# A helical minibinder against a bacterial PAS domain-containing protein

## The starting design and how it sits

The starting design is a 67-residue, three-helix minibinder aimed at a bacterial PAS domain-containing protein. All structures and binding effects described here are computed, and none has been measured.

Target sequence: MDKPPSLGSVSTLPRRSATPASDYRRMVEAVEDYAIFMLDANGVILSWNRGAQRLKAYEADEIIGRHFSIFYPPELLARRWPEHELAVAVQVGKYEEEGWRLRKDGTRFWASVIITRIDGDQGQVLGFVKVTRDLTERQR

Starting binder: MEERDEAEEKFLTLMKLYFRAVKSGEFPDLGDDEGFIEFLARQTGMTPEDFASLLLSIISLLFRRRR

Co-folded model of the target and the binder:
Amino acid sequence: MDKPPSLGSVSTLPRRSATPASDYRRMVEAVEDYAIFMLDANGVILSWNRGAQRLKAYEADEIIGRHFSIFYPPELLARRWPEHELAVAVQVGKYEEEGWRLRKDGTRFWASVIITRIDGDQGQVLGFVKVTRDLTERQR
Amino acid sequence: MEERDEAEEKFLTLMKLYFRAVKSGEFPDLGDDEGFIEFLARQTGMTPEDFASLLLSIISLLFRRRR
Repeated sequence: MDKPPSLGSVSTLPRRSATPASDYRRMVEAVEDYAIFMLDANGVILSWNRGAQRLKAYEADEIIGRHFSIFYPPELLARRWPEHELAVAVQVGKYEEEGWRLRKDGTRFWASVIITRIDGDQGQVLGFVKVTRDLTERQR
Repeated sequence: MEERDEAEEKFLTLMKLYFRAVKSGEFPDLGDDEGFIEFLARQTGMTPEDFASLLLSIISLLFRRRR
């Protein structure tokens, strides 16, 4: 009765994207300009996209399971800044800032960071997603 | 700021789907952002290119200055 047409699932149409295949690759590359990763409610890393790997230089298999504080310079750790960020995200639903973060080799980069709280269906905090954009070139 | 508020709501919806997939292990063999994009595109009933375009527009709005 209601069968989707298996042939010509086409898109007969170009819709918005002009050339879907070539535009798609550029869009994927643009997504990879952002470091995107998930944290559990305790700040433990659950996922790690290619943008995060490029920016922070950790491979996923060496970083998943670690605490996200590993990206913070010592002066921010001394102020308990990672904990502060998650506490604000819990209280408000999100947190935003610009600040120094560390790559795997210890070099610093200036990051614009957004943290969004992820709630379960009953309002409990399940974890967070962090999206980071590298602004180092603007720091000259 | 209504446009940014809408982007935040959409982002949260998408990230809940992604979070659930990560917790269930549905991403163990996806090695790149194309796999992430294709998965979420399917969950939302969109083509991968439409989804990637939507995601980029959402993320761009999240980083836009508020004033």

Binder helix 1 lies across the target's strands, over Met38, Leu46, Ile118, Val129 and Val131. Helices 2 and 3 meet the target helix carrying Tyr24, Met27, Val28 and Val31, and the end of helix 3 reaches target Tyr34.

Each step modifies the parent sequence, the best design so far, and is compared with it. Substituted residues are always the binder's, and their contact partners the target's.

## The strand face and the target helix

Step 1 combines Phe19Leu, Lys23Trp and Asp33Ala. Phe19 rests among target Met38, Leu46 and Ile118, Lys23 grazes Leu46, and Asp33 hydrogen-bonds to Asn49 and the Arg50 backbone. The modelled interaction gets much weaker. Trp23 takes over the Leu46 contact from position 19, and Ala33 loses the hydrogen bonds, but no single cause can be separated out.

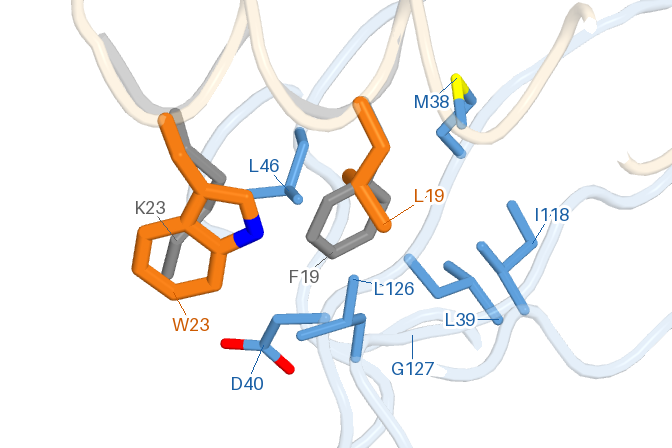
Phe19Leu and Lys23Trp near target Met38, Leu46 and Leu126, with old side chains gray, new ones orange and target residues blue. In every panel, a dashed line is a polar contact in that particular model; the description keeps to bonds found in a majority of the models.

Step 2 tries Glu49Tyr and Ala52Glu, where both old residues touch target Tyr24 and Ala52 also meets Met27. Binding is predicted to suffer greatly. Both replacements touch Met27 but leave Tyr24, and Glu52 reaches Val28. A charged group probably fits poorly against this nonpolar surface.

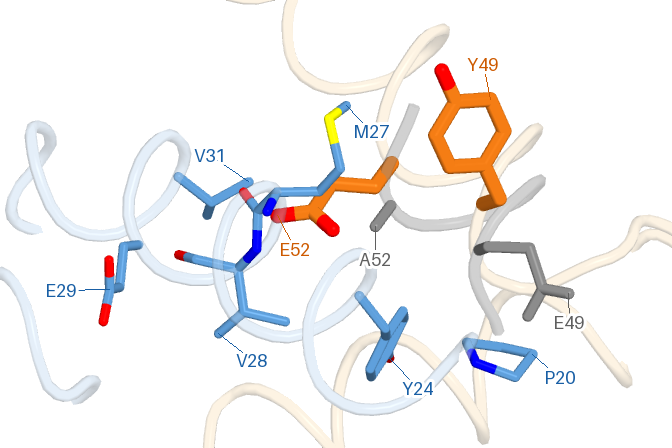
Glu49Tyr and Ala52Glu beside target Tyr24, Met27 and Val28.

Step 3 joins Asp33Ala with Ile37Glu and Ile59Asn. Ile37 lies against target Tyr24, Val28 and Val31, and Ile59 against Tyr34. By the model, this design is less likely to bind. The pose shifts, Glu37 leaves Tyr24, and Asn59 trades Tyr34 for Arg133. Making these hydrophobic contacts polar is a plausible cost.

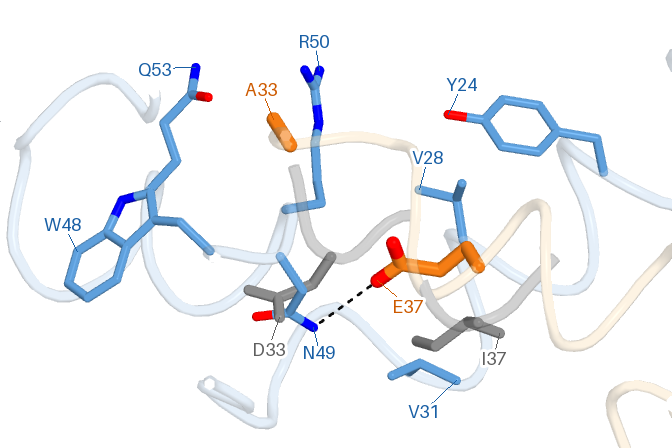
Asp33Ala and Ile37Glu near target Val28, Val31 and Asn49, with the old binder laid onto the new pose.

Step 4 pairs Phe19Leu, in the patch around target Met38, with Ile59Leu, at Tyr34. The pair is predicted to improve binding and enters the parent sequence. Leu19 keeps most of its neighbours, Leu59 adds Ile36, and binder Lys16 gains a salt bridge to Asp121. The leucines may let the helices settle more closely.

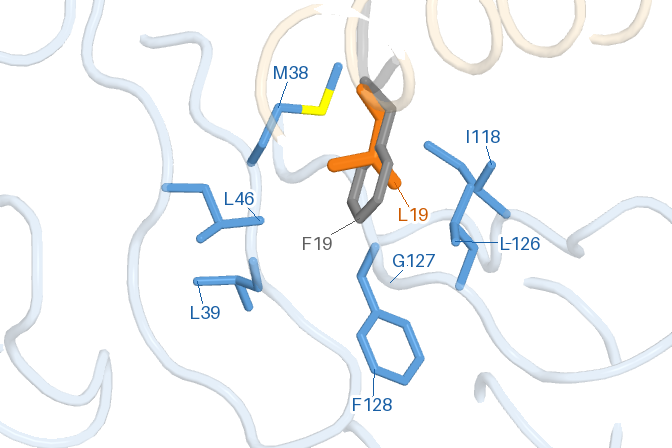
Phe19Leu among target Met38, Leu46, Ile118 and Leu126.

## The strand edge and the Asn49 loop

Step 5 introduces Leu12Phe and Lys23Arg. Leu12 touches target Ile118, while Lys23 contacts Leu46 and hydrogen-bonds to the Leu126 backbone. The modelled interaction weakens. Phe12 adds Thr116, and Arg23 keeps the hydrogen bond but loses its packing. Binder Asp50 also lets go of Thr19, so the cause is uncertain.

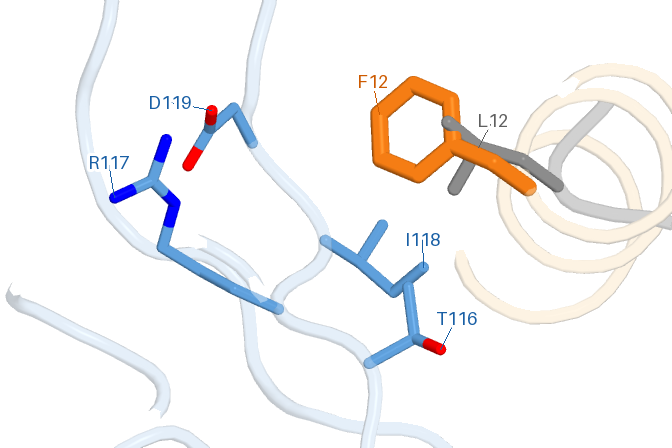
Leu12Phe beside target Thr116 and Ile118.

Step 6 makes Tyr18Val, Arg20Lys and Asp33Glu, at residues contacting target Met38, Asp121 and Asn49, respectively. Predicted binding is about the same, and the parent sequence stays. Each replacement keeps that partner, which may explain the tolerance.

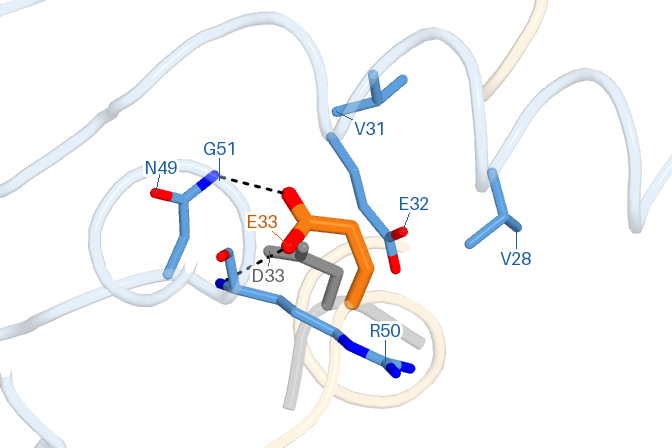
Asp33Glu near target Glu32, Asn49 and Arg50.

Step 7 combines Leu12Phe, over target Ile118, with Asp32Phe, at a loop position without a steady partner. This is predicted to impair binding. Phe12 stays on Ile118, and Phe32 only brushes Arg50. Having appeared in both this step and step 5, the ring at position 12 looks unhelpful.

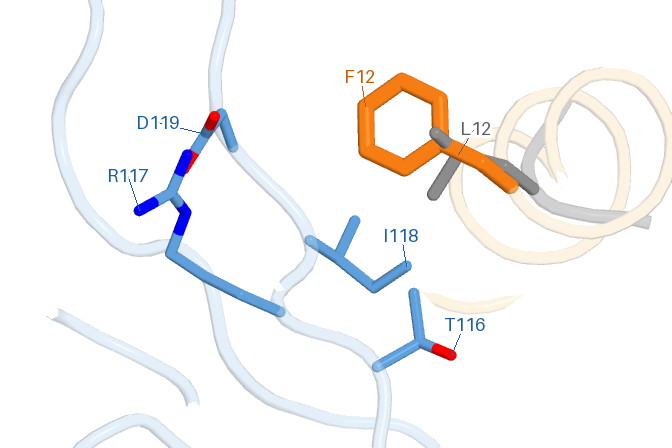
Leu12Phe next to target Arg117 and Ile118.

Step 8 tries Leu12Arg at the same Ile118 contact, with Asp29Pro at a loop residue that has no lasting target contact. The modelled interaction gets stronger, and both substitutions are carried forward. Arg12 hydrogen-bonds to the backbones of target Gly93 and Arg117, which neither Leu nor Phe side chains can do. Pro29 touches Ile64, forms a backbone hydrogen bond with Trp48 and may stiffen the loop. Either substitution could contribute.

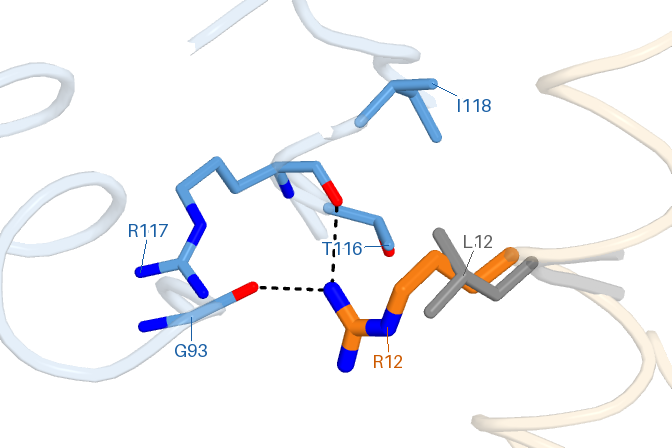
Leu12Arg near target Gly93, Thr116 and Arg117.

## The Tyr34 pocket and the central sheet

Step 9 makes Phe63His and Arg65Phe. Phe63 sits among target Tyr34, Ser112, Ile114, Val131 and Arg133, and Arg65 forms a salt bridge with Glu98. The result is less likely to bind, by the model. His63 stays in place and hydrogen-bonds to Ser112, Phe65 loses contact, and binder Arg66 takes over Glu98. Histidine may be too polar for this pocket.

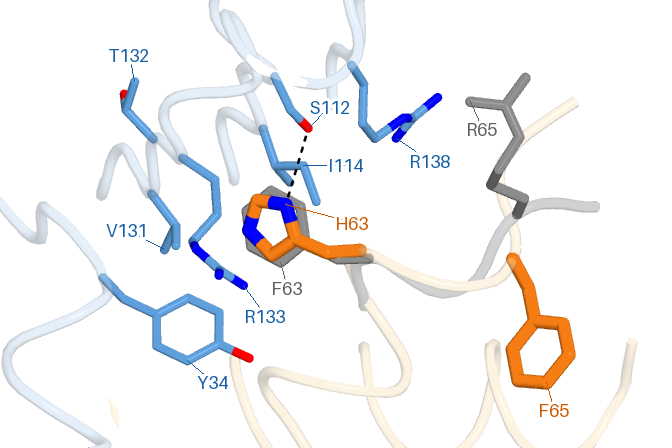
Phe63His and Arg65Phe near target Tyr34, Ser112 and Arg133.

Step 10 combines Phe11His, Lys16Arg and Leu61Thr. Phe11 covers target Val129 and Val131, Lys16 engages Ile118 through Asp121, and Leu61 has no steady partner. Predicted binding falls sharply. His11 ends up by Asp40 and Asn42, Arg16 loses its contacts, and Thr61 meets Ile114. Losing a hydrophobic anchor at position 11 may let helix 1 slip.

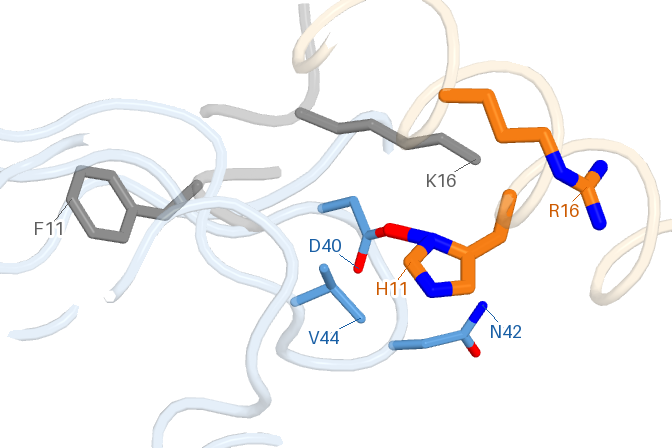
Phe11His and Lys16Arg with target Asp40, Asn42 and Val44, the old binder laid onto the new pose.

Step 11 tries Lys16Arg with Pro28Ser and Leu30Ala. Lys16 pairs with target Asp121, Pro28 has no steady partner, and Leu30 touches Ala60. The modelled interaction is essentially unchanged, so none is kept. Arg16 loses the salt bridge but holds Ile118 and the Asp119 backbone, suggesting it does not explain step 10 alone.

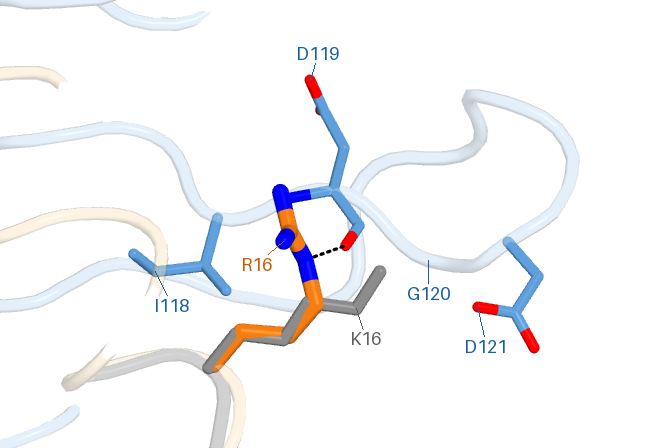
Lys16Arg beside target Ile118, Asp119 and Asp121.

Step 12 makes Leu19Ile, by target Met38 and Ile118, and Phe63Leu, in the Tyr34 pocket. The pair is predicted to impair binding. Ile19 exchanges Ile118 for Leu46, and Leu63 no longer reaches Ser112. Together with step 9, this suggests that the pocket prefers a large nonpolar ring.

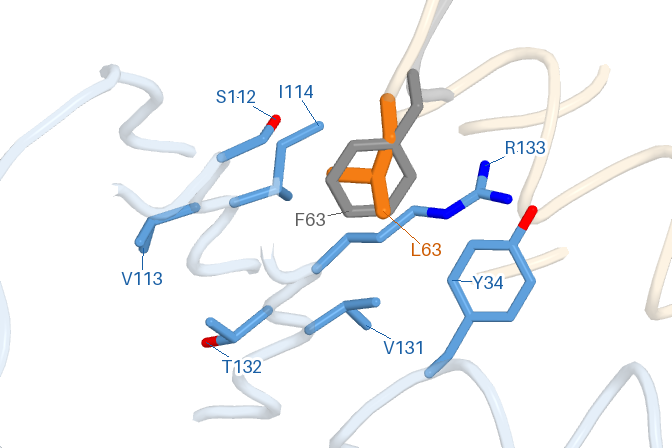
Phe63Leu among target Tyr34, Ser112, Ile114 and Val131.

## Around Met38, Ser47 and Glu32

Step 13 combines Val22Leu, Leu30Ala and Asp33Ala. Val22 touches target Leu46, Leu30 touches Ala60, and Asp33 bonds to Asn49 while lying near the like-charged Glu32. By the model, this design is more likely to bind, and it becomes the parent sequence. Leu22 reaches Met38 and Ser47, Ala30 makes only light contact, and Ala33 sits against Val31 and Glu32. Better filling and less repulsion may both help, though Asp33Ala also appears in the losses of steps 1 and 3, so it is no guarantee.

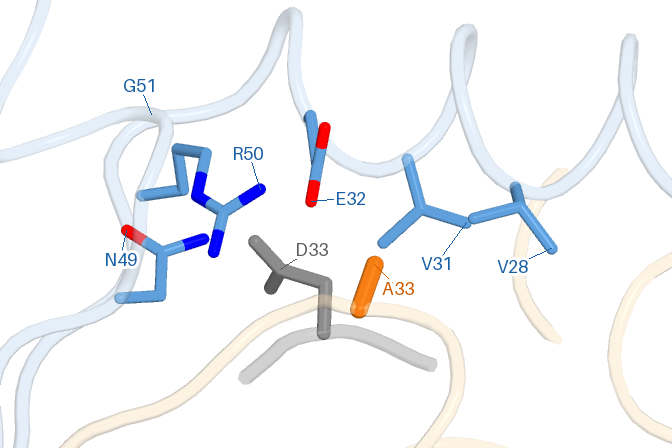
Asp33Ala near target Val31, Glu32 and Asn49.

Step 14 makes Phe11His, Tyr18Phe and Ser60Arg. Phe11 covers target Val129 and Val131, Tyr18 hydrogen-bonds to Ser47, and Ser60 grazes Tyr34. The modelled interaction becomes far weaker. His11 loses Val131, Phe18 loses the hydrogen bond, and Arg60 remains marginal. Since step 6 tolerates valine at position 18 and step 10 shares Phe11His, histidine is the likeliest cause.

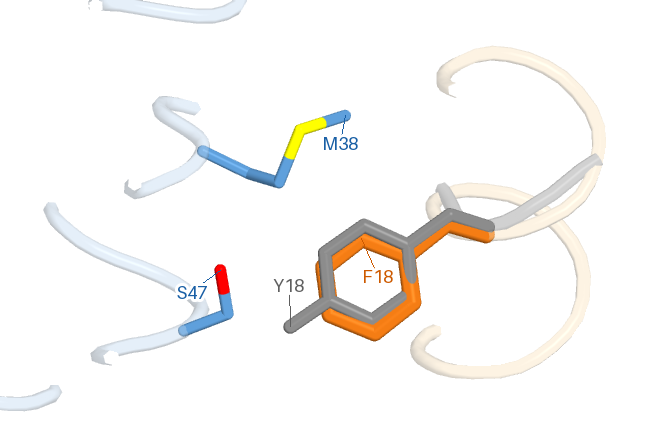
Tyr18Phe beside target Met38 and Ser47.

## The interface rim and its anchors

Step 15 tries Lys16Arg, at the salt bridge to target Asp121, with Gly31Ala and Ser53Ala, whose old residues only brush the Asn49 loop and Met27, respectively. Predicted binding holds level, and the parent sequence is retained. Arg16 again keeps Ile118 and the Asp119 backbone without the salt bridge, while the alanines make little or no contact.

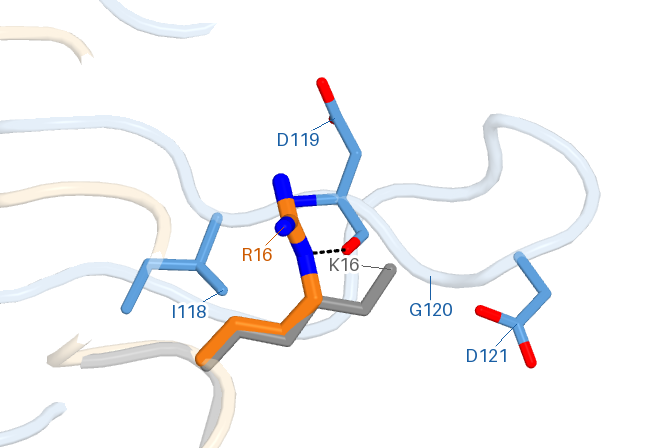
Lys16Arg near target Asp119, Gly120 and Asp121.

Step 16 pairs Phe51Met, at a residue with no steady target contact, with Ser53Ala, on the fringe of Met27. The model finds no real difference, and neither is adopted. Both positions remain peripheral, which probably explains their tolerance.

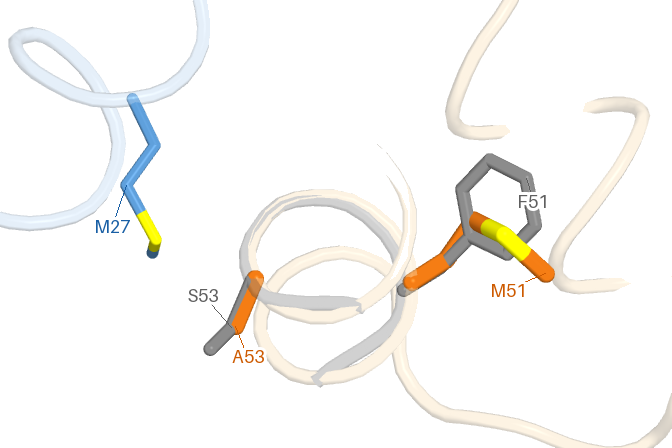
Ser53Ala and Phe51Met with target Met27.

Step 17 makes Arg20Glu and Lys23Arg. Arg20 pairs with target Asp121, and Lys23 bonds to the Leu126 backbone. The design is about as likely to bind, by the model, and is not carried forward. Arg23 keeps the hydrogen bond, while Glu20 puts a like charge by Asp121, suggesting that this salt bridge contributes little.

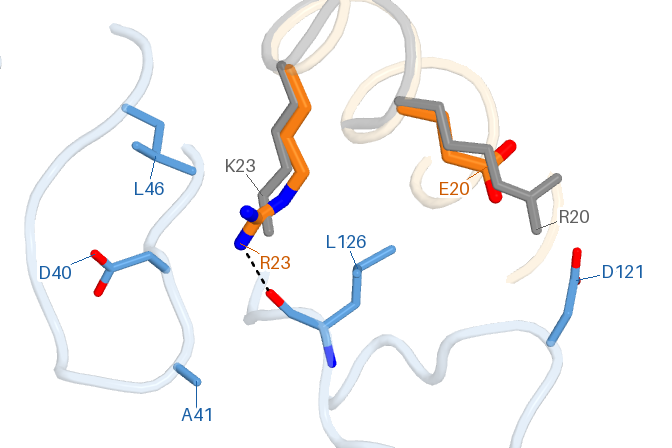
Lys23Arg and Arg20Glu near target Asp121 and Leu126.

Step 18 combines Arg12Leu and Ala52Ser. Arg12 bonds to the backbones of target Gly93 and Arg117, and Ala52 touches Tyr24 and Met27. The modelled interaction gets weaker. Leu12 keeps only Thr116, and Ser52 only Met27. Either loss could matter, in line with steps 8 and 2.

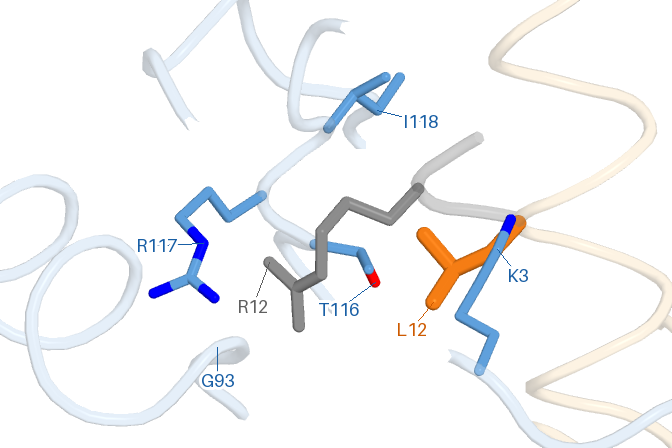
Arg12Leu near target Gly93, Thr116 and Arg117.

## What the target wants from a binder

The best design comes from step 13 and carries Leu12Arg, Phe19Leu, Val22Leu, Asp29Pro, Leu30Ala, Asp33Ala and Ile59Leu. It is predicted to bind far better than the start, with a confidently modelled interface.

Final binder: MEERDEAEEKFRTLMKLYLRALKSGEFPPAGDAEGFIEFLARQTGMTPEDFASLLLSILSLLFRRRR

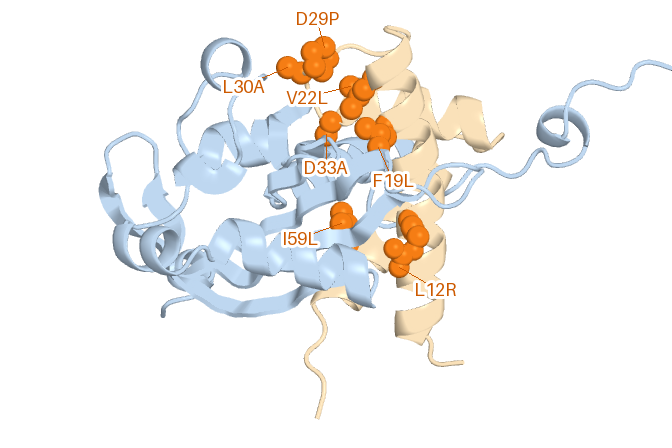
The final complex, with the target pale blue, the binder pale orange and side chains that differ from the start as orange spheres.

Because substitutions come in groups, each position's role is an inference. The predictions favor phenylalanine at binder position 11, over target Val129 and Val131, and at 63, in the Tyr34 pocket. They favor leucines at 19 and 22 around target Met38 and at 59 against Tyr34, with Ile37 and a small Ala52 on the target helix. At the edges, they favor Arg12 reaching the target backbone, alongside Pro29 by target Trp48.

Binder positions 20, 51 and 53 appear tolerant, and 16 accepts lysine or arginine. The predictions argue against histidine at 11 or 63, leucine at 63, phenylalanine at 12, and polar or charged side chains at 37, 52 and 59.